Minibinder variants against an Acidobacteriota ACT domain-containing protein

Target sequence (ACT domain-containing protein, possibly a single domain of it): MRDVSIELKPHPGELARVTSILAQHHVTLRAGTALVVGGRIVARFVPSNIEAARRALDSASVRFEEGEIVPVLLESRAGEMAMLSTRLAEGGVNVRAIYLTGTAGPLLELAVVPDNVQKARRVLEHAAV

Starting minibinder, 63 residues: SERATFTLEQEPMPEEDKKELARYFVASMLNAMGVTPDSGYRVIEKLSEDGRSLIVIIEKDDN

Modelled complex:
Amino acid sequence: MRDVSIELKPHPGELARVTSILAQHHVTLRAGTALVVGGRIVARFVPSNIEAARRALDSASVRFEEGEIVPVLLESRAGEMAMLSTRLAEGGVNVRAIYLTGTAGPLLELAVVPDNVQKARRVLEHAAV
Amino acid sequence: SERATFTLEQEPMPEEDKKELARYFVASMLNAMGVTPDSGYRVIEKLSEDGRSLIVIIEKDDN
Repeated sequence: MRDVSIELKPHPGELARVTSILAQHHVTLRAGTALVVGGRIVARFVPSNIEAARRALDSASVRFEEGEIVPVLLESRAGEMAMLSTRLAEGGVNVRAIYLTGTAGPLLELAVVPDNVQKARRVLEHAAV
Repeated sequence: SERATFTLEQEPMPEEDKKELARYFVASMLNAMGVTPDSGYRVIEKLSEDGRSLIVIIEKDDN
């Protein structure tokens, strides 16, 4: 499972422009996030079809990066996010993003986007899932 | 019915700017779901416990 990462100009309507491009090319999104820090907007989208997303963004000359998602299930209780973050840090995993992608009953589904997917999988293999 | 989860995370900013950004975010995510003004859909908005994230769940009717 992969996402696309897009840095948006700090102008009104830039997010709407990008999502309209995806919609016009019939790219269905399963999840996404936007992070606003220091006047920058970084958006990440999880398309149902990554090749279609690439074609749509390329055709509109939108710059993007791809990331590979390592999915994680967490219980929805205090301290679970901190424990996950600590485990990744202690394992030496650089994380580009962590965001909610859905729910599975009482569990939260998270996308972890690491710089090193194999290392992240090893670190998370010892976690309760 | 099709379902998607979207999260807006932001640093502290003036309340009016927060409201405007949230409105654009929701509208953009509805569009990303292929939701037209006349289609059946349901929007659930939640604020995270720390108040820094707006979580938007969109459910689209499958017809």

The site has a strand edge and a neighboring helical face. The binder's first strand pairs with the target strand from Gly32 to Val36 through backbone hydrogen bonds, while its first helix lies against target Leu15, Thr19, Leu29 and Phe45. All structures and outcomes here are computed predictions, with no binding measurements behind them.

Each mutant is built on and compared with the best design so far, called the template. Residues belong to the binder unless marked as the target's.

Mutant 1. Ser1Met/Pro37Glu changes two loop residues, neither in steady contact with the target. Predicted binding is weaker, and the binder cannot be placed with confidence. The contacts do not explain why, and the starting design remains the template.

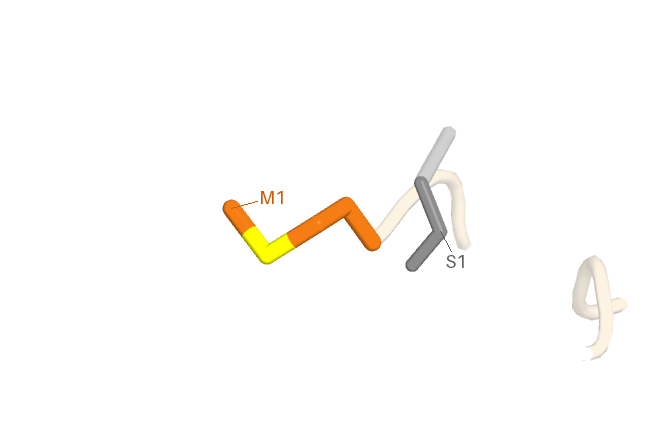
Ser1Met in the template's pose, with the old side chain gray and the new one orange; target residues, blue in other close-ups, are too distant to be drawn. Throughout, dashed lines are the polar contacts of just the one model drawn; the text counts only contacts that most of the models share.

Mutant 2. Leu21Tyr/Ala32Val alters the first helix, where Leu21 only grazes target Val36 and Ala32 rests on target Thr19 and Leu29. Predicted binding is improved, and both mutations enter the template. Tyr21 packs against target Val36, Val32 extends its contacts to target Leu22, and Thr7 gains a hydrogen bond to target Thr33. Both larger side chains may fill spare hydrophobic space, though their contributions cannot be separated here.

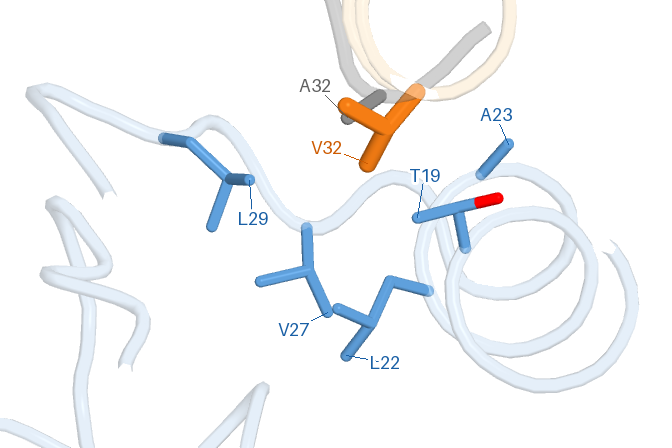
Ala32Val among target Thr19, Leu22, Ala23, Val27 and Leu29.

Mutant 3. Tyr21Gly removes the helix side chain that lies on target Val36. This is predicted to be highly damaging, and no reliable complex emerges. As a single mutation, it shows that position 21 matters, probably because glycine both gives up the packing and makes the helix less stable.

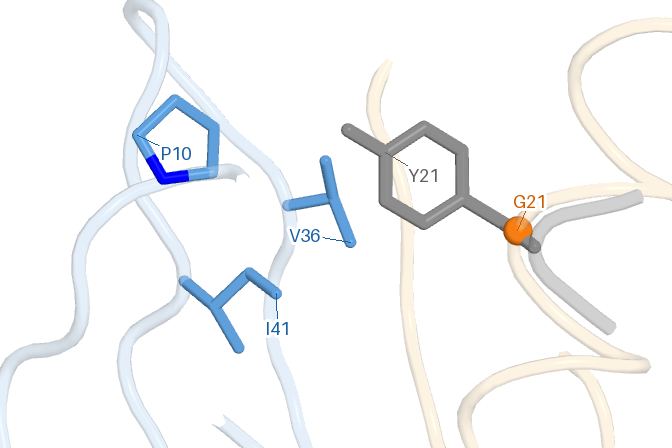
Tyr21Gly in the template's pose, with target Pro10, Val36 and Ile41.

Mutant 4. Ala4Lys/Phe25Leu replaces a first-strand alanine that brushes target Leu29 and Arg30, and a helix ring that covers target Leu15 and Ala34. Predicted binding is much weaker, with the binder's position left uncertain. Leucine may not fill the space of the ring, or lysine may be repelled by target Arg30.

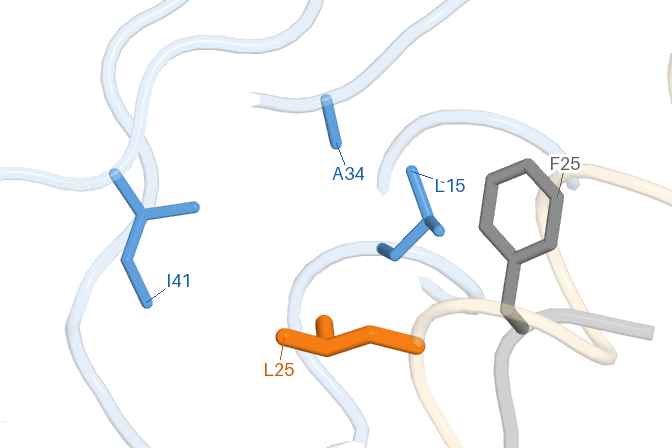
Phe25Leu beside target Leu15, Ala34 and Ile41.

Mutant 5. In Leu8Gln/Asn31Glu, the outgoing strand leucine contacts target Ala34, and the helix asparagine hydrogen-bonds to target Ser20. The pair is predicted to be strongly deleterious and yields no dependable binding geometry. A polar amide plausibly suits the hydrophobic contact poorly, although the new charge at position 31 could also be responsible.

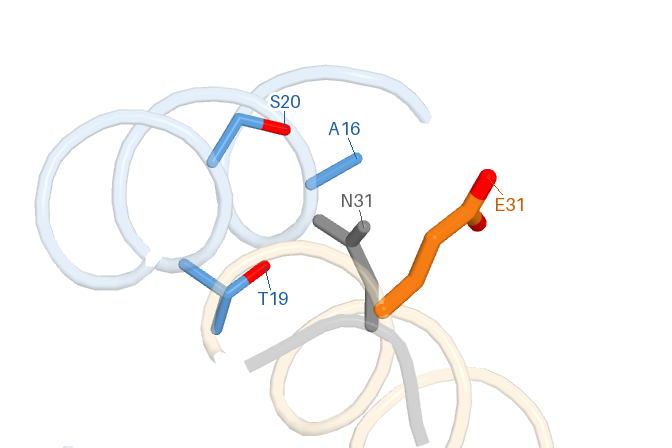
Asn31Glu in the template's pose, near target Ala16, Thr19 and Ser20.

Mutant 6. Ser28Leu/Asn31Thr affects adjacent helix turns: Ser28 sits against target Leu15 and Thr19, and Asn31 bonds to target Ser20. This mutant is far inferior by the score, and its contacts cannot be assigned reliably. Leucine may be too bulky where the helices approach each other, while threonine is a poor helix former and may not reach the target serine.

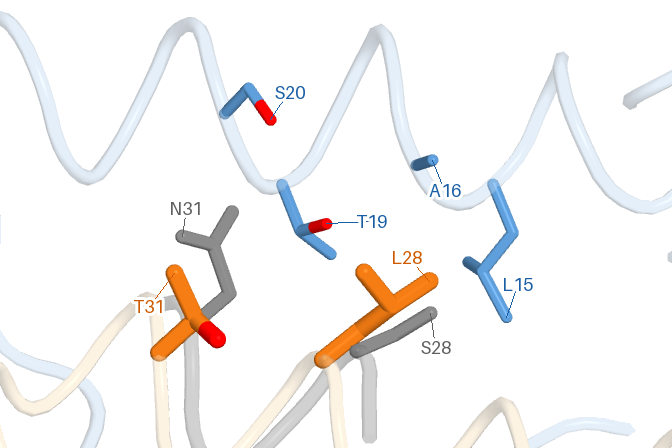
Ser28Leu and Asn31Thr facing target Leu15, Ala16, Thr19 and Ser20.

Mutant 7. Glu9Asp/Val32Leu shortens a strand residue and lengthens a helix residue. Glu9 pairs through its backbone with target Ala34 and Val36 and touches target Leu35; Val32 nestles among target Thr19, Leu22 and Leu29. Predicted binding is sharply reduced, with no convincing docked arrangement. Aspartate's low strand propensity could disturb the pairing, and leucine could overfill a hollow that accommodates alanine or valine.

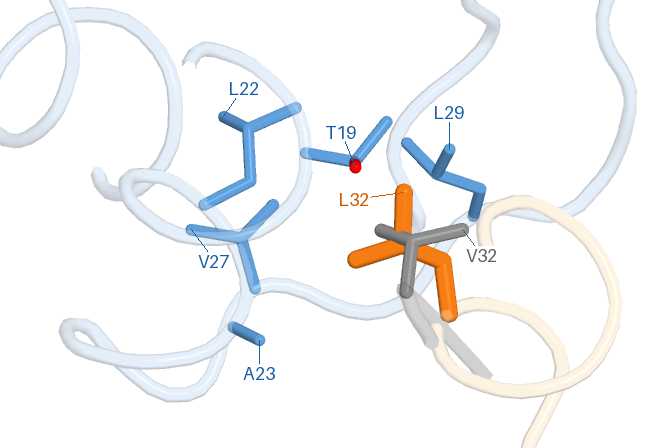
Val32Leu with target Thr19, Leu22, Ala23, Val27 and Leu29.

Mutant 8. Glu9Asn/Ser28Val changes the strand residue paired with target Ala34 and Val36, along with the helix serine next to target Leu15 and Thr19. The combination is predicted to be very damaging, and the complex is too uncertain to interpret. Like aspartate, asparagine tends to favor turns over strands, and branched valine may crowd the helix contact. Either could account for the loss.

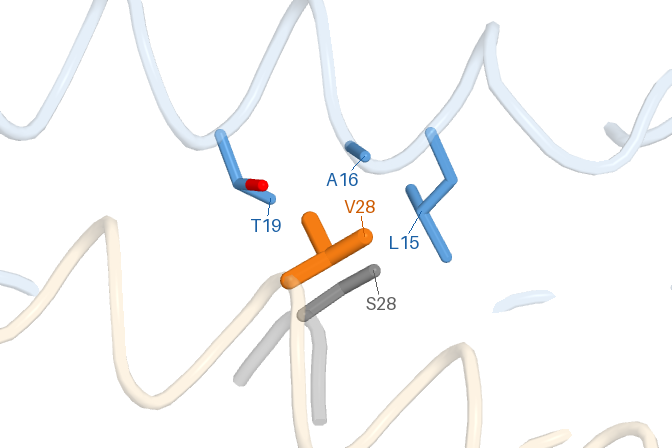
Ser28Val in the template's pose, opposite target Leu15, Ala16 and Thr19.

Mutant 9. Gln10Met alters the end of the first strand, where glutamine leans on target Val36. Predicted binding is much stronger, and this mutant becomes the template. Met10 keeps that contact, Glu20 now meets target Pro12, and Ser28 hydrogen-bonds to the backbone of target Ala16. Meanwhile Glu9 leaves target Leu35, and Ser28 and Met29 leave target Leu15. The likely reason for the gain is that a flexible nonpolar side chain matches valine better than an amide, which is costly to strip of water.

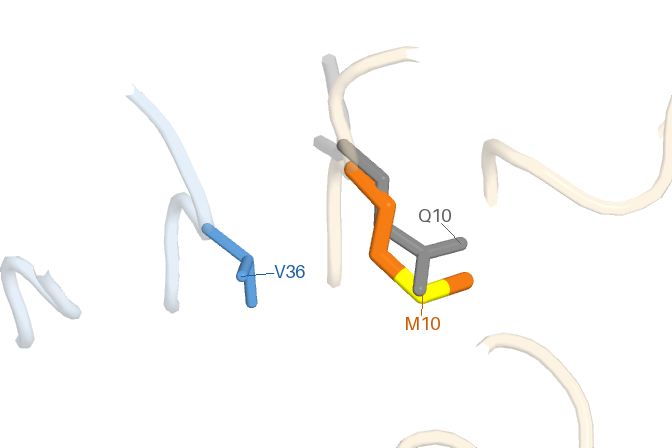
Gln10Met next to target Val36.

Mutant 10. Glu2Lys reverses the charge of an N-terminal loop residue with no lasting target contact. The mutation is predicted to be neutral and is not carried forward. Lys2 does reach target Thr28, but a flexible contact at the rim presumably adds little.

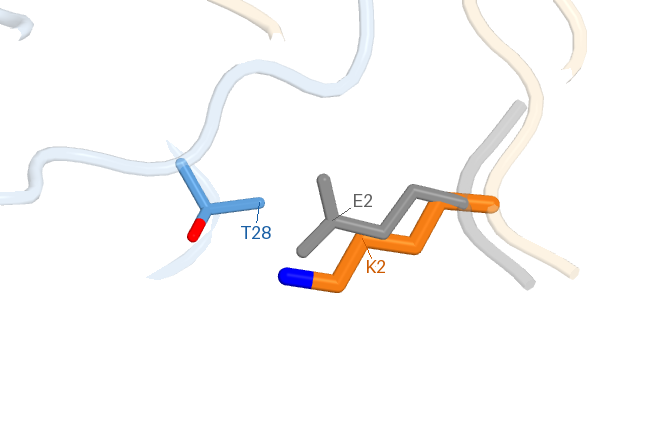
Glu2Lys beside target Thr28.

Mutant 11. Thr5Asn/Glu11Val acts at both ends of the paired strand. Thr5 bonds through its backbone to target Gly32 and lies on target Leu100, Thr101 and Gly102. Glu11, in the following loop, pairs with target Val36, touches target Val37 and hydrogen-bonds to the backbone of target Gly38. Predicted binding is greatly reduced, and no trustworthy placement is found. Asparagine may weaken the strand, and valine has no polar side-chain group to bond with the target loop.

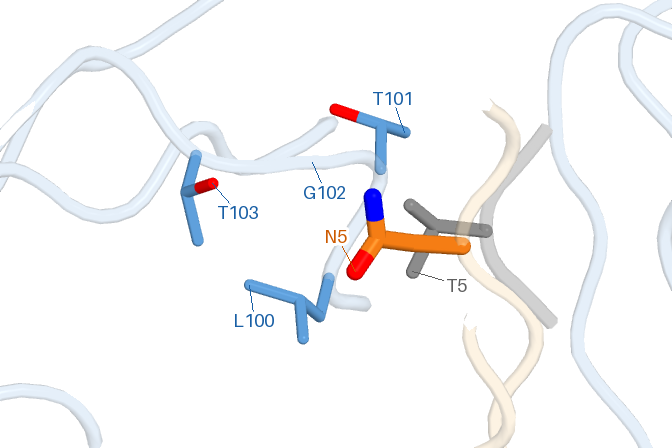
Thr5Asn with target Leu100, Thr101, Gly102 and Thr103.

Mutant 12. Glu11Phe/Ser28Glu replaces the loop glutamate that engages target Val36 to Gly38, and the helix serine that bonds to target Ala16 and touches target Thr19. The result is inferior by the score. Phe11 finds no steady partner, Glu9 and Met10 lose their hold on target Val36, and Glu20 leaves target Pro12. Glu28 packs against target Leu15 and Ala16 and bonds to target Thr19, while Tyr24 also gains contacts on that helix. These additions apparently fail to offset the fraying of the strand's end.

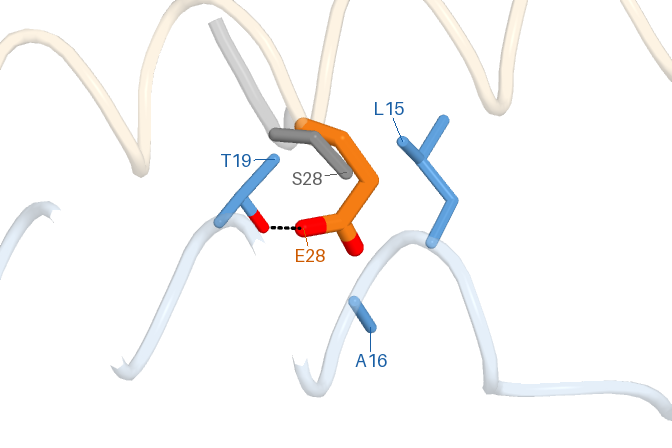
Ser28Glu facing target Leu15, Ala16 and Thr19.

Mutant 13. Thr5Ile/Tyr21Gly changes the strand threonine over target Leu100 to Gly102, and the helix tyrosine, which by now bonds to the backbone of target Pro10 and contacts target His11, Pro12, Val36 and Ile41. Predicted binding is far weaker. Ile5 adds backbone pairing with target Arg30, but Gly21 holds no contact, Met10 leaves target Val36, and Thr7 loses a hydrogen bond to target Thr33 and its packing with target Leu100. Given mutant 3, the glycine is the likelier cause, and the effect of isoleucine alone is unknown.

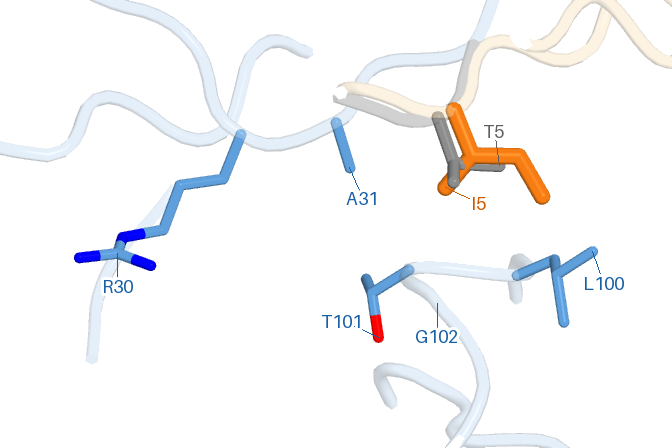
Thr5Ile among target Arg30, Ala31, Leu100, Thr101 and Gly102.

Mutant 14. Val32Glu/Ile55Val swaps the helix valine seated against target Leu22 and Leu29, and trims a third-strand residue that just reaches target Leu100. Together they are predicted to be severely deleterious. Glu32 contacts target Thr19 and Leu29 but not Leu22, and neither Val55 nor Thr7 keeps contact with target Leu100. Placing a carboxylate in a hydrophobic hollow is probably costly, though the shorter residue at 55 may contribute.

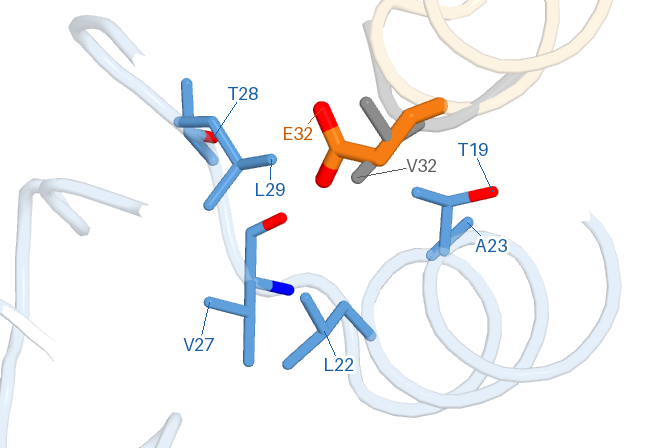
Val32Glu with target Thr19, Leu22, Ala23, Val27, Thr28 and Leu29.

Mutant 15. Glu20Asp shortens a helix side chain resting on target Pro12. Predicted binding is essentially unchanged, so the template keeps glutamate. Asp20 only skims the proline, which suggests that close packing here is of minor importance.

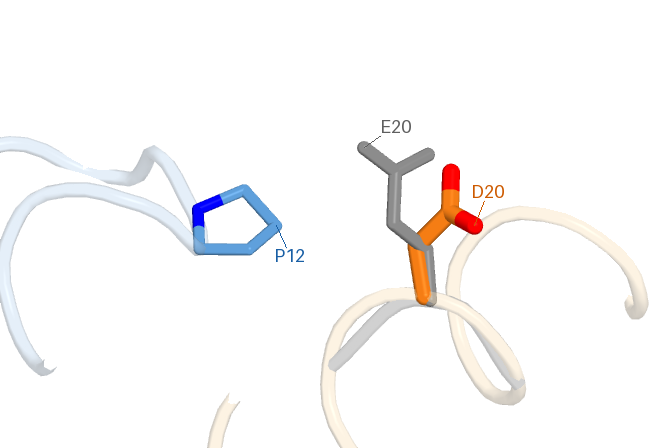
Glu20Asp near target Pro12.

Mutant 16. Ala22Arg/Tyr41Asp puts charges at a helix position and a loop position, neither of which has a steady target contact. The pair is predicted to be beneficial and joins the template. The new residues also stay off the target, although Phe25 gains packing against target Leu15. Direct contacts do not explain the gain; an effect on the binder's own fold is possible.

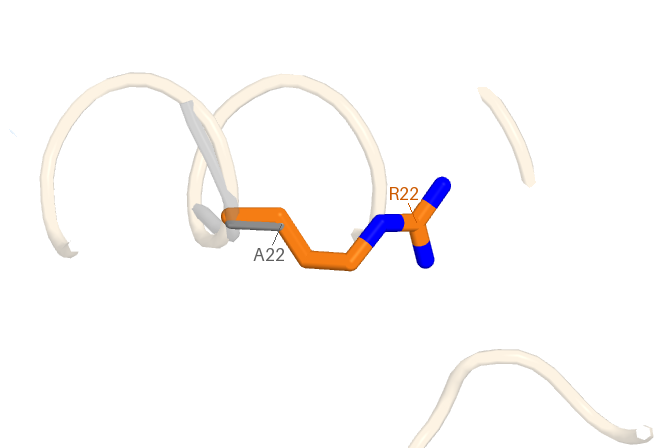
Ala22Arg, with no target residue near enough to be drawn.

Mutant 17. Leu8Phe/Met29Trp enlarges the strand residue touching target Ala34 and the helix residue touching target Phe45. Predicted binding is much reduced, the binder has no well-defined position, and the template stands. One or both rigid rings may be too large for the space between strand, helix and target.

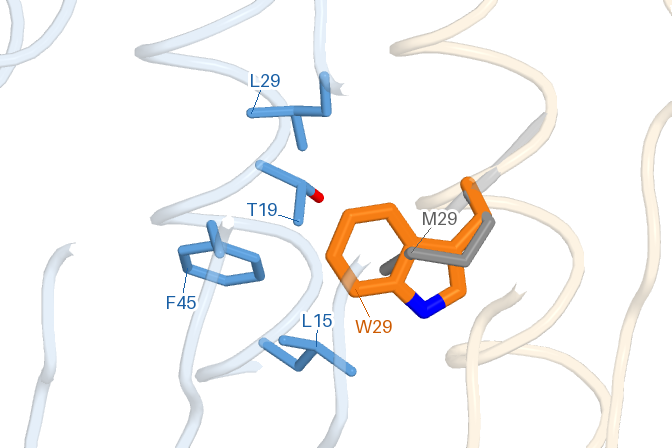
Met29Trp among target Leu15, Thr19, Leu29 and Phe45.

The best design of the series carries Gln10Met/Leu21Tyr/Ala22Arg/Ala32Val/Tyr41Asp. Its predicted binding is much stronger than that of the starting design, and its interface is modelled with confidence.

Final sequence: SERATFTLEMEPMPEEDKKEYRRYFVASMLNVMGVTPDSGDRVIEKLSEDGRSLIVIIEKDDN

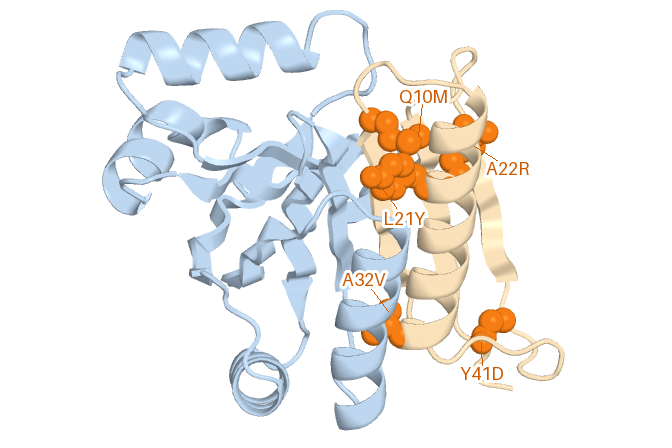
The whole final complex, with the target pale blue, the binder pale orange and side chains that differ from the start shown as orange spheres.

The predictions favor a binder strand that pairs with target Gly32, Ala34 and Val36 through Thr5, Thr7, Glu9 and the adjoining Glu11. Nonpolar side chains support it: Phe6 on target Leu29, Leu8 on target Ala34, and Met10 on target Val36. Methionine in place of glutamine at position 10 is the clearest single gain.

On the helix, they favor a large residue at 21, where tyrosine packs against target Pro12, Val36 and Ile41 and bonds to the backbone of target Pro10. The best design also has an aromatic ring at 25, a small polar serine at 28, a flexible methionine at 29 and a compact hydrophobic valine at 32. The evidence for these comes from paired mutations and is less certain. Positions 2 and 20, at the rim, are predicted to tolerate the substitutions tried.

The change most clearly to avoid is glycine at 21. With the same caution about pairs, the predictions also disfavor aspartate or asparagine in the paired strand, hydrophobic replacements for Glu11, larger residues at 28, leucine or glutamate at 32, and bulky rings at 8 and 29.